# Reshaping a nanobody against a DprA winged helix domain

A phenylalanine sits on a helix of this target, a DprA winged helix domain-containing protein from Enterobacterales, and residues from two loops of the starting nanobody gathered around it.

Target sequence: MFNEQGMTDVATAVLGFLHARKWTHIDDIARATGFSPARCQLILTQLELASLADNKDGQGMQFRRCTRRG

Starting nanobody: AVQLQASGGGFVQPGGSLRLSCAASGFTFSLSAMGWFRQAPGKEREFVSYISLVDDVTYYADSVKGRFTISRDNSKNTVYLQMNSLRAEDTATYYCAKLSYPSDIESDDYYDYWGQGTQVTVSS

Structure prediction before any mutation:
């Protein structure tokens, strides 16, 4: 069971592996972090819902860091 | 500023052991993945070992499997490389590095911060 602090730290780590321009496959994120693909999917979906990551074509397989516009 | 300081190198006979350390600062170490690379004179820098955010998810170059063990201590912001059964071909400068992009953990192109090397010399 994770708390809000631990969830925020994990989300920060996953976000840090995303590129602003290149799409990164979820399997590469899982390999890099050591988290299961299912856990990575959950985290990446949360980042997408927070507008911090883009989901390529809505497929849930490739992500990049969302560049915020003022 | 990000800093990575590798140490623990030295001279050793074939079959001997060394333990390398890489002390990190300037980033959240516990949320970072780390790698060891090495470069012998006149050769390209090559992948040695990798450790993810999770201690038991590690990777090794085929040439070092069974002989080298990577580990980390998040309380000391330090990654280690235990090198056993050393051979002459292990002679190189060893570098620790912080992974930037996960597309290929064995490619040095995807590591954005590098330590100063530590020399390992195995007498032939």

That residue is Phe17. The nanobody also covered the target's helical Arg31, Ala32 and Thr33, along with Gly34 and Phe35 in the following loop. Numbering runs sequentially along each chain, with no antibody scheme applied.

Each variant was made from the best design so far, called the current lead. All structures and binding effects here are computed, and it would take experiments to confirm them.

## Leu53 to Val and Pro102 to Ala

The binder's Leu53, in CDR2, rested on target Phe17 and Thr33, while Pro102, in CDR3, touched Phe17, Thr24, Asp28 and Ala32. With valine and alanine in their places, predicted binding was impaired.

Val53 shifted a backbone hydrogen bond from target Thr33 to Ala32, and neighboring Ser52 lost Thr33. Ala102 gained a backbone bond to Phe17 and touched Ile29, but gave up Thr24, Asp28 and Ala32. Either mutation could have been responsible.

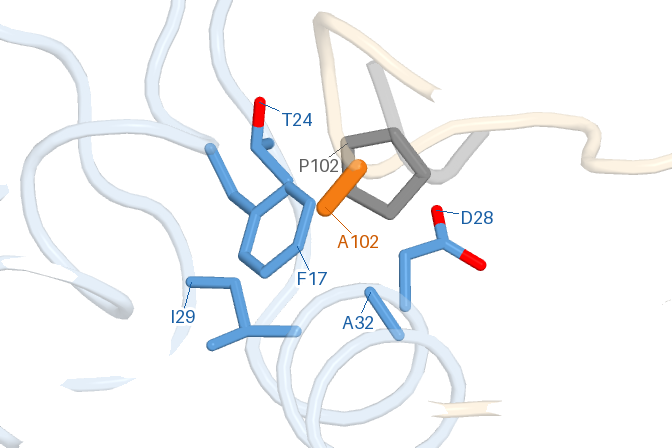
Pro102 to Ala, with the old side chain in gray, the new one in orange, and target residues including Phe17 and Ile29 in blue. These views use one predicted model apiece and draw its polar contacts as dashes; the text follows the consensus of the predictions, so the two can differ.

## Ser52 to Gln and Ser100 to Leu

Glutamine replaced binder Ser52, which lay against target Thr33, and leucine replaced Ser100, which grazed Gly16 and Phe17. Engagement with the target was predicted to fade. No reliable bound structure emerged, so crowding by the longer side chains is only a guess.

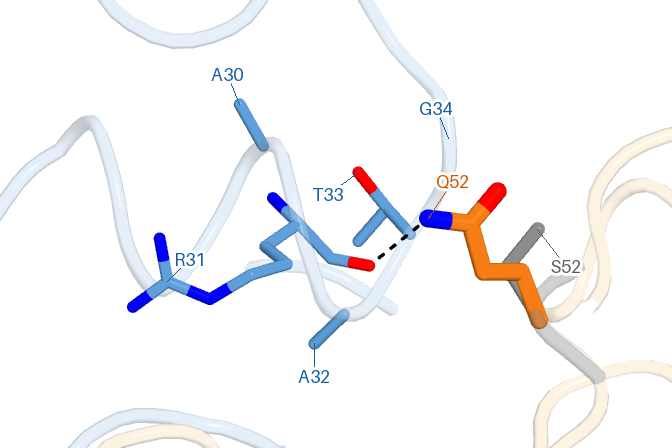
Ser52 to Gln beside target Ala32, Thr33 and Gly34.

## Leu53 to Trp and Leu99 to His

Binder Leu53 and Leu99, both in contact with target Phe17, became tryptophan and histidine. The modelled interaction was weakened, and the nanobody's placement became uncertain. Tryptophan may have been too bulky, or histidine too polar for a spot beside a phenyl ring.

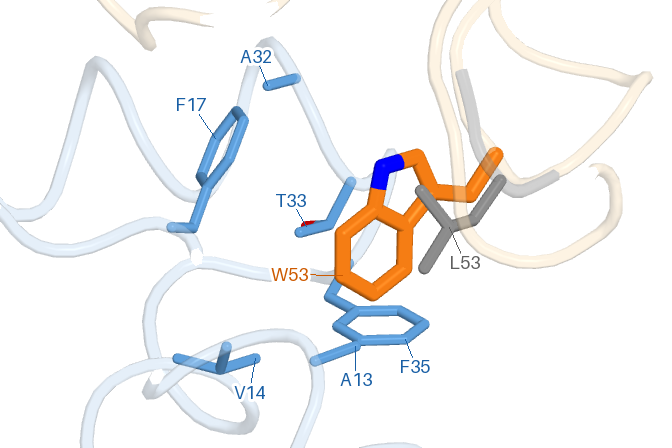
Leu53 to Trp near target Ala13, Phe17, Thr33 and Phe35.

## Ala33 to Ile

Ala33, in the binder's CDR1, only brushed target Phe17 and Ala32. The isoleucine variant was predicted to be a weaker binder than the current lead. Its contacts could not be established, but a branched side chain probably needed more room than this position offered.

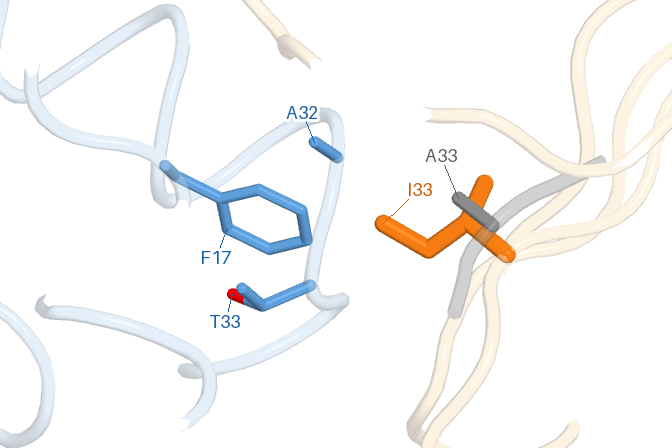
Binder Ala33 to Ile, facing target Phe17, Ala32 and Thr33.

## Tyr50 to Met and Tyr59 to Gln

Binder Tyr50 touched target Ala32 and hydrogen-bonded to its backbone, while Tyr59 leaned on Arg31. With methionine and glutamine substituted, computed binding was essentially preserved, and the starting design remained the lead.

Both new side chains touched Arg31. The tyrosine's hydrogen bond disappeared, but binder Leu53 picked up a backbone bond to Ala32, which may have compensated.

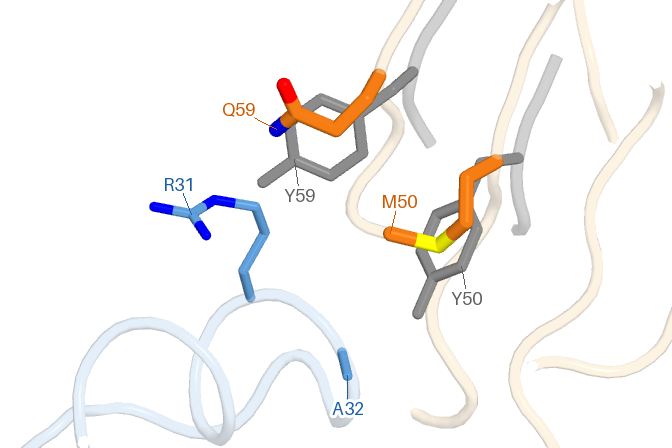
Tyr50 to Met and Tyr59 to Gln alongside target Arg31 and Ala32.

## Ser52 to Thr and Pro102 to Gly

Binder Ser52, against target Thr33, became threonine, and Pro102, spread across Phe17, Thr24, Asp28 and Ala32, became glycine. Predicted engagement intensified, and this variant became the current lead.

Thr52 reached Gly34 as well as Thr33, and Gly102 traded proline's packing for a backbone hydrogen bond with Phe17. Elsewhere in the binder, Ile105 gained target Ala32 and Glu106 formed a salt bridge with Arg31, while Leu31 lost Ala13. Threonine's extra methyl may have filled a gap, and glycine may have let CDR3 settle closer, but this pairing could not separate their effects.

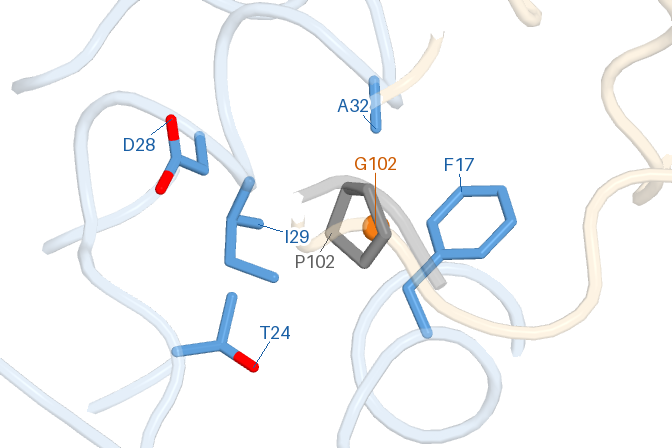
Pro102 to Gly near target Phe17, Thr24, Asp28 and Ala32.

## Gly102 to Arg

Arginine replaced the binder's new Gly102, the backbone partner of target Phe17. The computed interaction was greatly weakened, with no dependable bound arrangement. A long, charged side chain probably could not fit where the two backbones met.

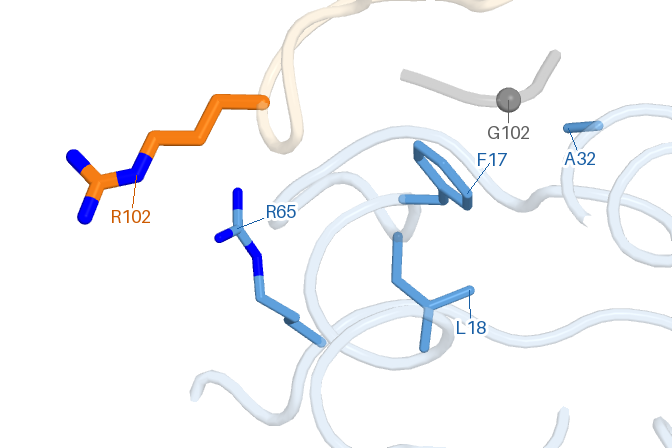
Gly102 to Arg, laid onto the earlier design's pose, with target Phe17, Leu18, Ala32 and Arg65.

## Leu99 to Ile

Binder Leu99, resting against target Phe17, was exchanged for its isomer isoleucine. This variant was a stronger predicted binder than the current lead and took its place.

Ile99 still touched Phe17, binder Tyr101 now joined it there, and Leu31 recovered target Ala13. Branching closer to the backbone may have steadied CDR3 while keeping a hydrophobic surface against the ring.

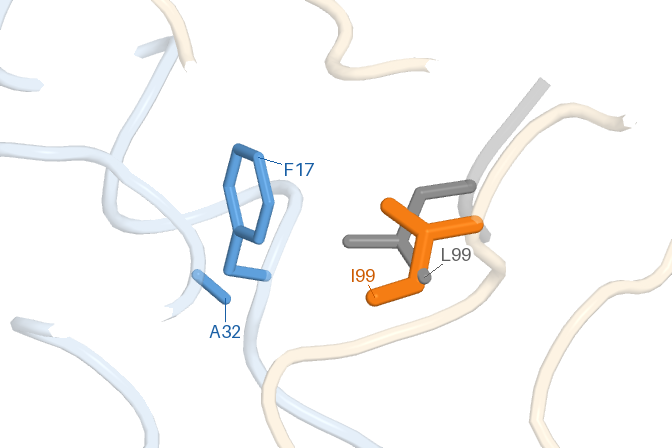
Leu99 to Ile next to target Phe17 and Ala32.

## Ser100 to Thr

Binder Ser100 made only glancing contact with target Gly16. With threonine there, predicted binding was about the same, and the mutation was not kept. Thr100 skimmed Gly16 and Phe17, while binder Tyr101 slipped off Phe17. The added methyl apparently found little to hold.

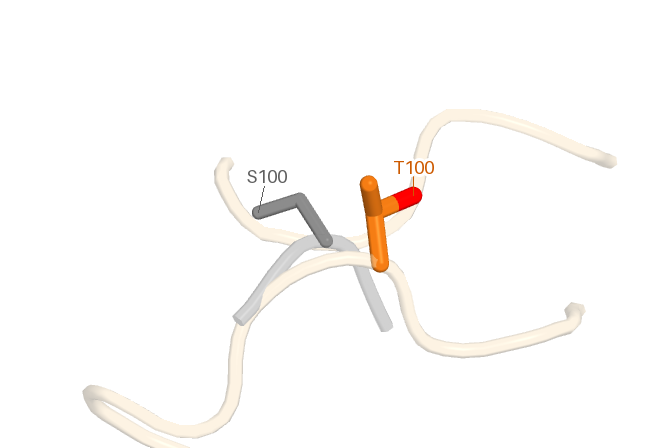
Ser100 to Thr, with no target residue near enough to draw.

## Ile99 to Leu and Gly102 to Met

Binder Ile99 reverted to leucine and Gly102 became methionine, altering both a packing partner and a backbone partner of target Phe17. Engagement was predicted to fade sharply, and no trustworthy complex emerged. The reversion undid an earlier gain, and methionine probably added crowding at position 102.

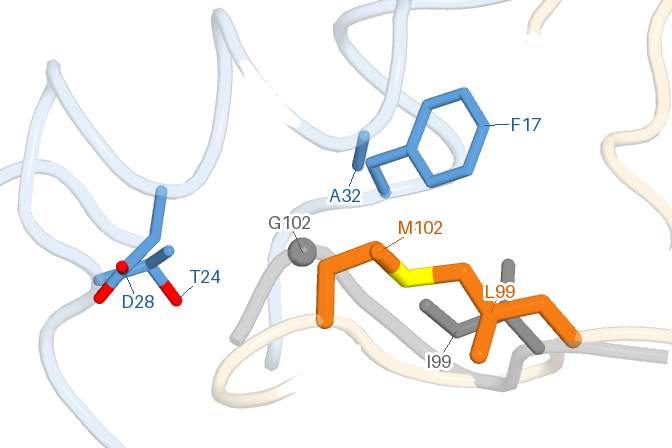
Gly102 to Met and Ile99 to Leu with target Phe17, Thr24, Asp28 and Ala32.

## Thr52 to Ser and Leu53 to Phe

Binder Thr52, touching target Thr33 and Gly34, returned to serine. Leu53, by now nestled among Phe17, Thr33 and Phe35, became phenylalanine. The modelled interaction was severely weakened.

The nanobody could not be placed with confidence, leaving it unclear whether the lost methyl, the added ring or their combination was at fault.

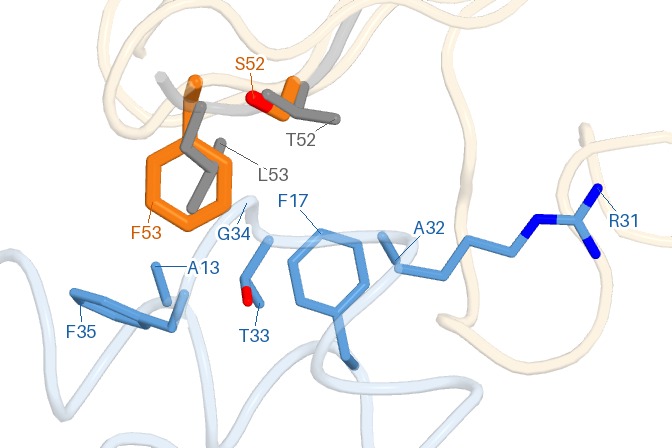
Leu53 to Phe and Thr52 to Ser near target Phe17, Thr33, Gly34 and Phe35.

## Gly102 to Ile

Isoleucine replaced binder Gly102, which met target Phe17 through its backbone alone. The variant was predicted to be a far weaker binder than the current lead.

Yet Ile102 kept that hydrogen bond, added one to Thr24, and touched Phe17, Thr24, Asp28, Ile29 and Ala32. Binder Tyr59 also gained a bond to the Arg31 backbone, though Tyr101 lost Phe17. These contacts do not explain the drop. Perhaps the loop needed a backbone shape that glycine adopts more easily.

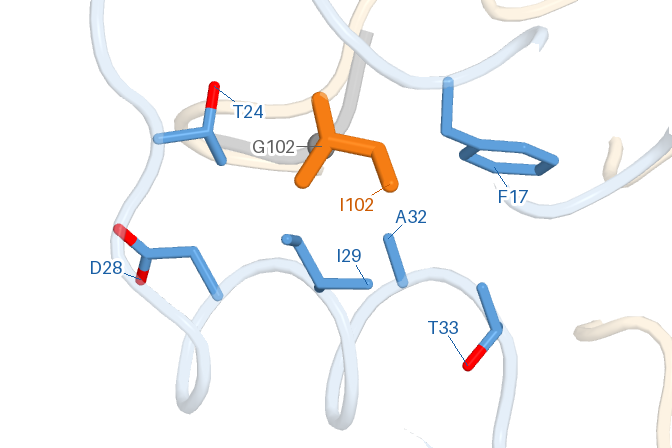
Gly102 to Ile among target Phe17, Thr24, Asp28, Ile29 and Ala32.

## Val54 to Leu and Tyr59 to Asp

Binder Val54 sat on the target loop at Gly34 and Phe35, and Tyr59 lay against Arg31. With leucine and aspartate in their places, computed binding was badly impaired, and the bound geometry was unresolved.

Leucine may have been too long for the loop, or aspartate too short to replace tyrosine's packing, despite carrying the opposite charge to arginine.

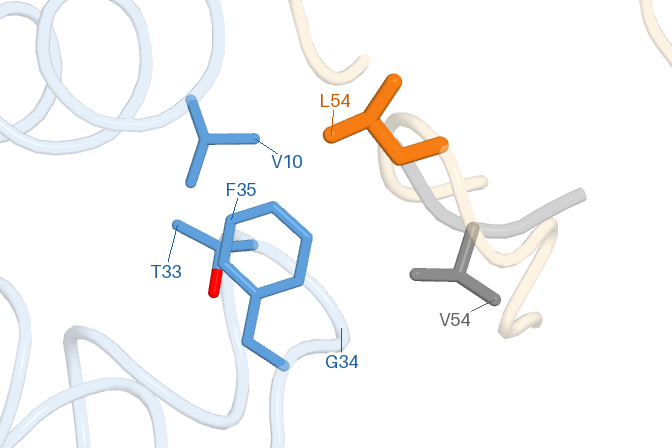
Val54 to Leu, laid onto the earlier design's pose, with target Val10, Thr33, Gly34 and Phe35.

## Leu53 to Ser and Ile99 to Trp

Binder Leu53, touching target Phe17, Thr33 and Phe35, shrank to serine, while Ile99, also on Phe17, grew to tryptophan. Predicted engagement fell steeply, without a credible structure to inspect. Serine plausibly left a hydrophobic patch uncovered, and tryptophan may have overfilled its own space.

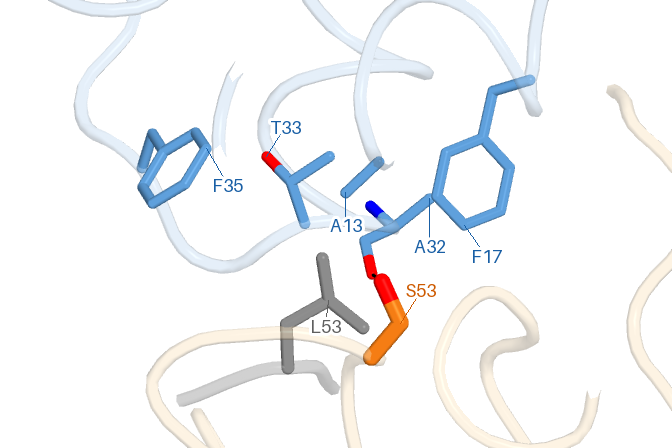
Leu53 to Ser facing target Ala13, Phe17, Thr33 and Phe35.

## Ser100 to Arg and Ile105 to Leu

Arginine replaced binder Ser100, at the edge of target Gly16, and leucine replaced Ile105, which rested on Arg31 and Ala32. The computed interaction was much weakened, and the new contacts could not be determined. Arginine's bulk and charge could have disturbed CDR3, or leucine's different branching could have spoiled the fit against the helix.

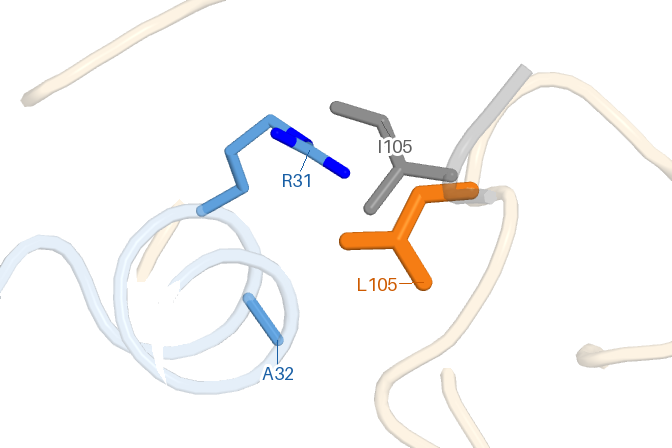
Ile105 to Leu beside target Arg31 and Ala32.

## Leu53 to Phe and Glu106 to Tyr

Binder Leu53, among target Phe17, Thr33 and Phe35, became phenylalanine, and Glu106, salt-bridged to Arg31, became tyrosine. This variant was a stronger predicted binder than the current lead, and both mutations were carried forward.

Phe53 kept leucine's partners and its backbone bond to Thr33, while Tyr106 only grazed Arg31. Binder Val54 gained packing and a backbone bond with Thr33. Meanwhile, binder Leu31, Val57 and Tyr101 lost target Ala13, Gly34 and Phe17, respectively.

A ring among the target's phenylalanines may have outweighed the lost salt bridge. However, Phe53 had fared very poorly alongside Ser52, so any benefit probably depended on Thr52 or Tyr106, and neither new mutation was tested alone.

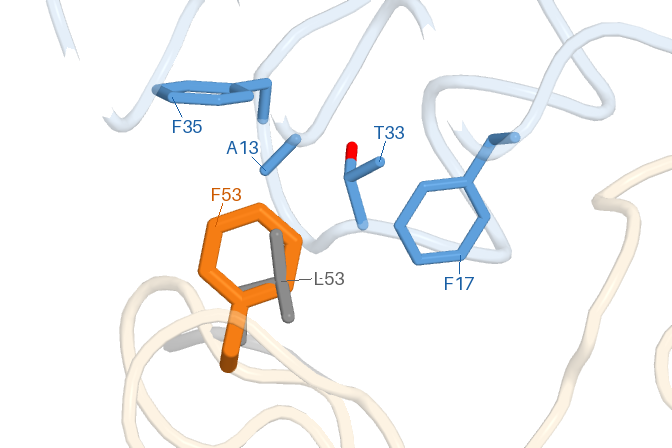
Leu53 to Phe with target Ala13, Phe17, Thr33 and Phe35.

## Ser100 to Thr, revisited

Binder Ser100, now lightly touching target Gly16 and Phe17, again became threonine. Modelled binding was roughly preserved, and the lead kept its serine. Thr100 made the same faint contacts, suggesting that either small hydroxyl side chain could serve here.

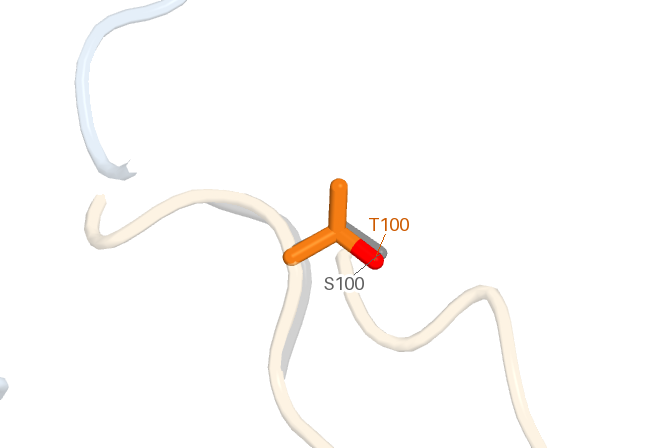
Ser100 to Thr, with no target residue close enough to appear.

## Ser103 to Thr and Asp109 to Glu

Binder Ser103, which brushed target Thr24 and Asp28, became threonine. Asp109, with no consistent target contact, became glutamate. Engagement was predicted to fade drastically.

Thr103 pressed against Phe17, Thr24, Asp28, Ile29 and Ala32 and made a backbone hydrogen bond to Arg31, while Glu109 still had no steady partner. Binder Tyr59 gained a bond to the Arg31 backbone, but Tyr101 lost Leu18 and Ile105 lost Arg31. The cause is unclear, though Thr103 occupied the same patch as Ile102 had, hinting that filling it displaced CDR3.

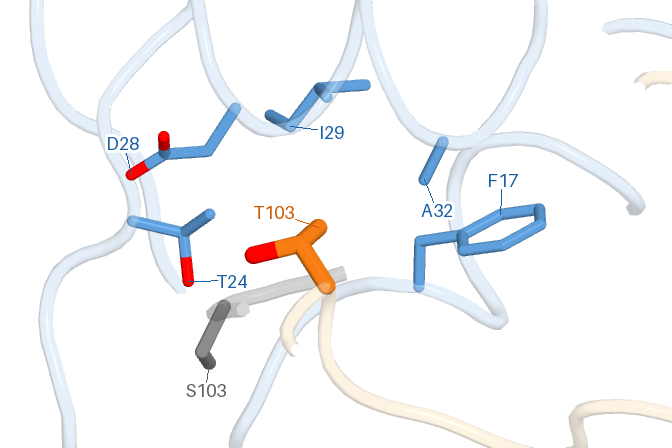
Ser103 to Thr near target Phe17, Thr24, Asp28, Ile29 and Ala32.

## Tyr50 to Trp and Ile99 to Val

Tryptophan replaced binder Tyr50, which touched and hydrogen-bonded to target Ala32, and valine replaced Ile99 against Phe17. The predicted interaction was greatly weakened, and no convincing complex formed.

Losing tyrosine's hydrogen bond had been tolerated in the Met50 variant, so tryptophan's bulk or valine's shorter reach seems a likelier cause.

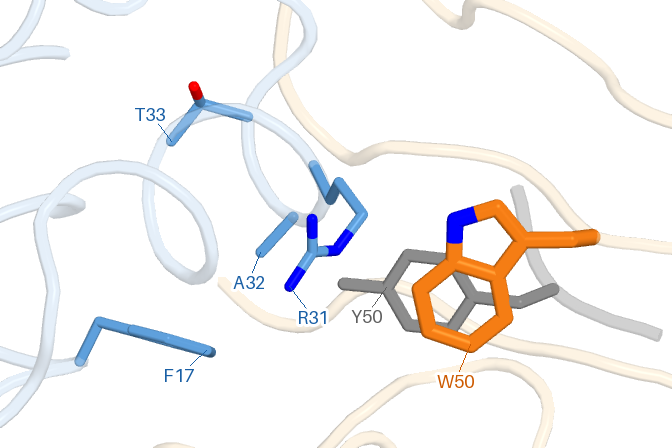
Tyr50 to Trp beside target Phe17, Arg31, Ala32 and Thr33.

## The final design

The best design came from the Leu53 to Phe and Glu106 to Tyr variant, which inherited Ser52 to Thr, Pro102 to Gly and Leu99 to Ile. It was predicted to bind far better than the starting nanobody, with moderate confidence in the modelled interface.

Final sequence: AVQLQASGGGFVQPGGSLRLSCAASGFTFSLSAMGWFRQAPGKEREFVSYITFVDDVTYYADSVKGRFTISRDNSKNTVYLQMNSLRAEDTATYYCAKISYGSDIYSDDYYDYWGQGTQVTVSS

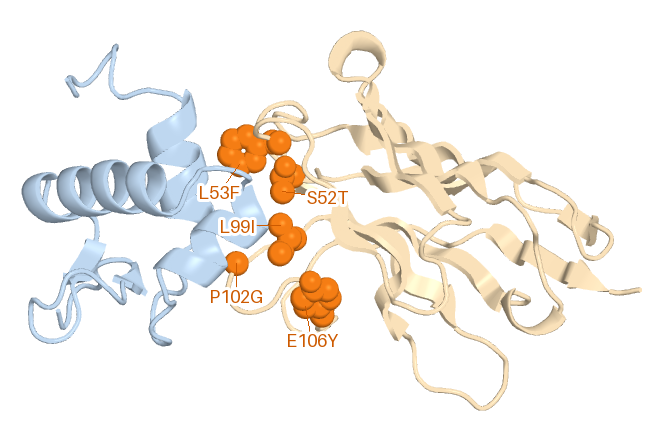
The whole final complex, with the target in pale blue, the binder in pale orange and the side chains that differ from the start as orange spheres.

## What this target wants from a binder

The predictions favored hydrophobic side chains of the appropriate shape around target Phe17. Isoleucine outperformed leucine at binder position 99, and position 53 accepted leucine or, in company with Thr52 and Tyr106, phenylalanine. Compact Thr52 and Val54 followed the target from Thr33 to Phe35, with the backbones of positions 53 and 54 bonding to Thr33.

In CDR3, they favored glycine at 102, bonded to the backbone of Phe17, and serine or threonine at 100. Binder Tyr50, Tyr59 and Ile105 supplied uncharged packing over target Arg31 and Ala32, though methionine and glutamine together could stand in for the tyrosines. The best design managed without the salt bridge from position 106. At the margins, binder Leu31 touched target Asp9, Tyr101 covered Leu18 and His19, and Tyr110 hydrogen-bonded to Lys22.

The clearest thing to avoid was bulk at binder positions 33 and 102. Paired mutations also cast doubt on tryptophan at 50, 53 or 99, and on enlarging 54 or 103 or placing long side chains at 52 or 100. Both variants that pushed a branched side chain onto target Thr24, Asp28 and Ile29 were predicted to bind far worse despite their new contacts, so the predictions favored keeping that part of CDR3 small.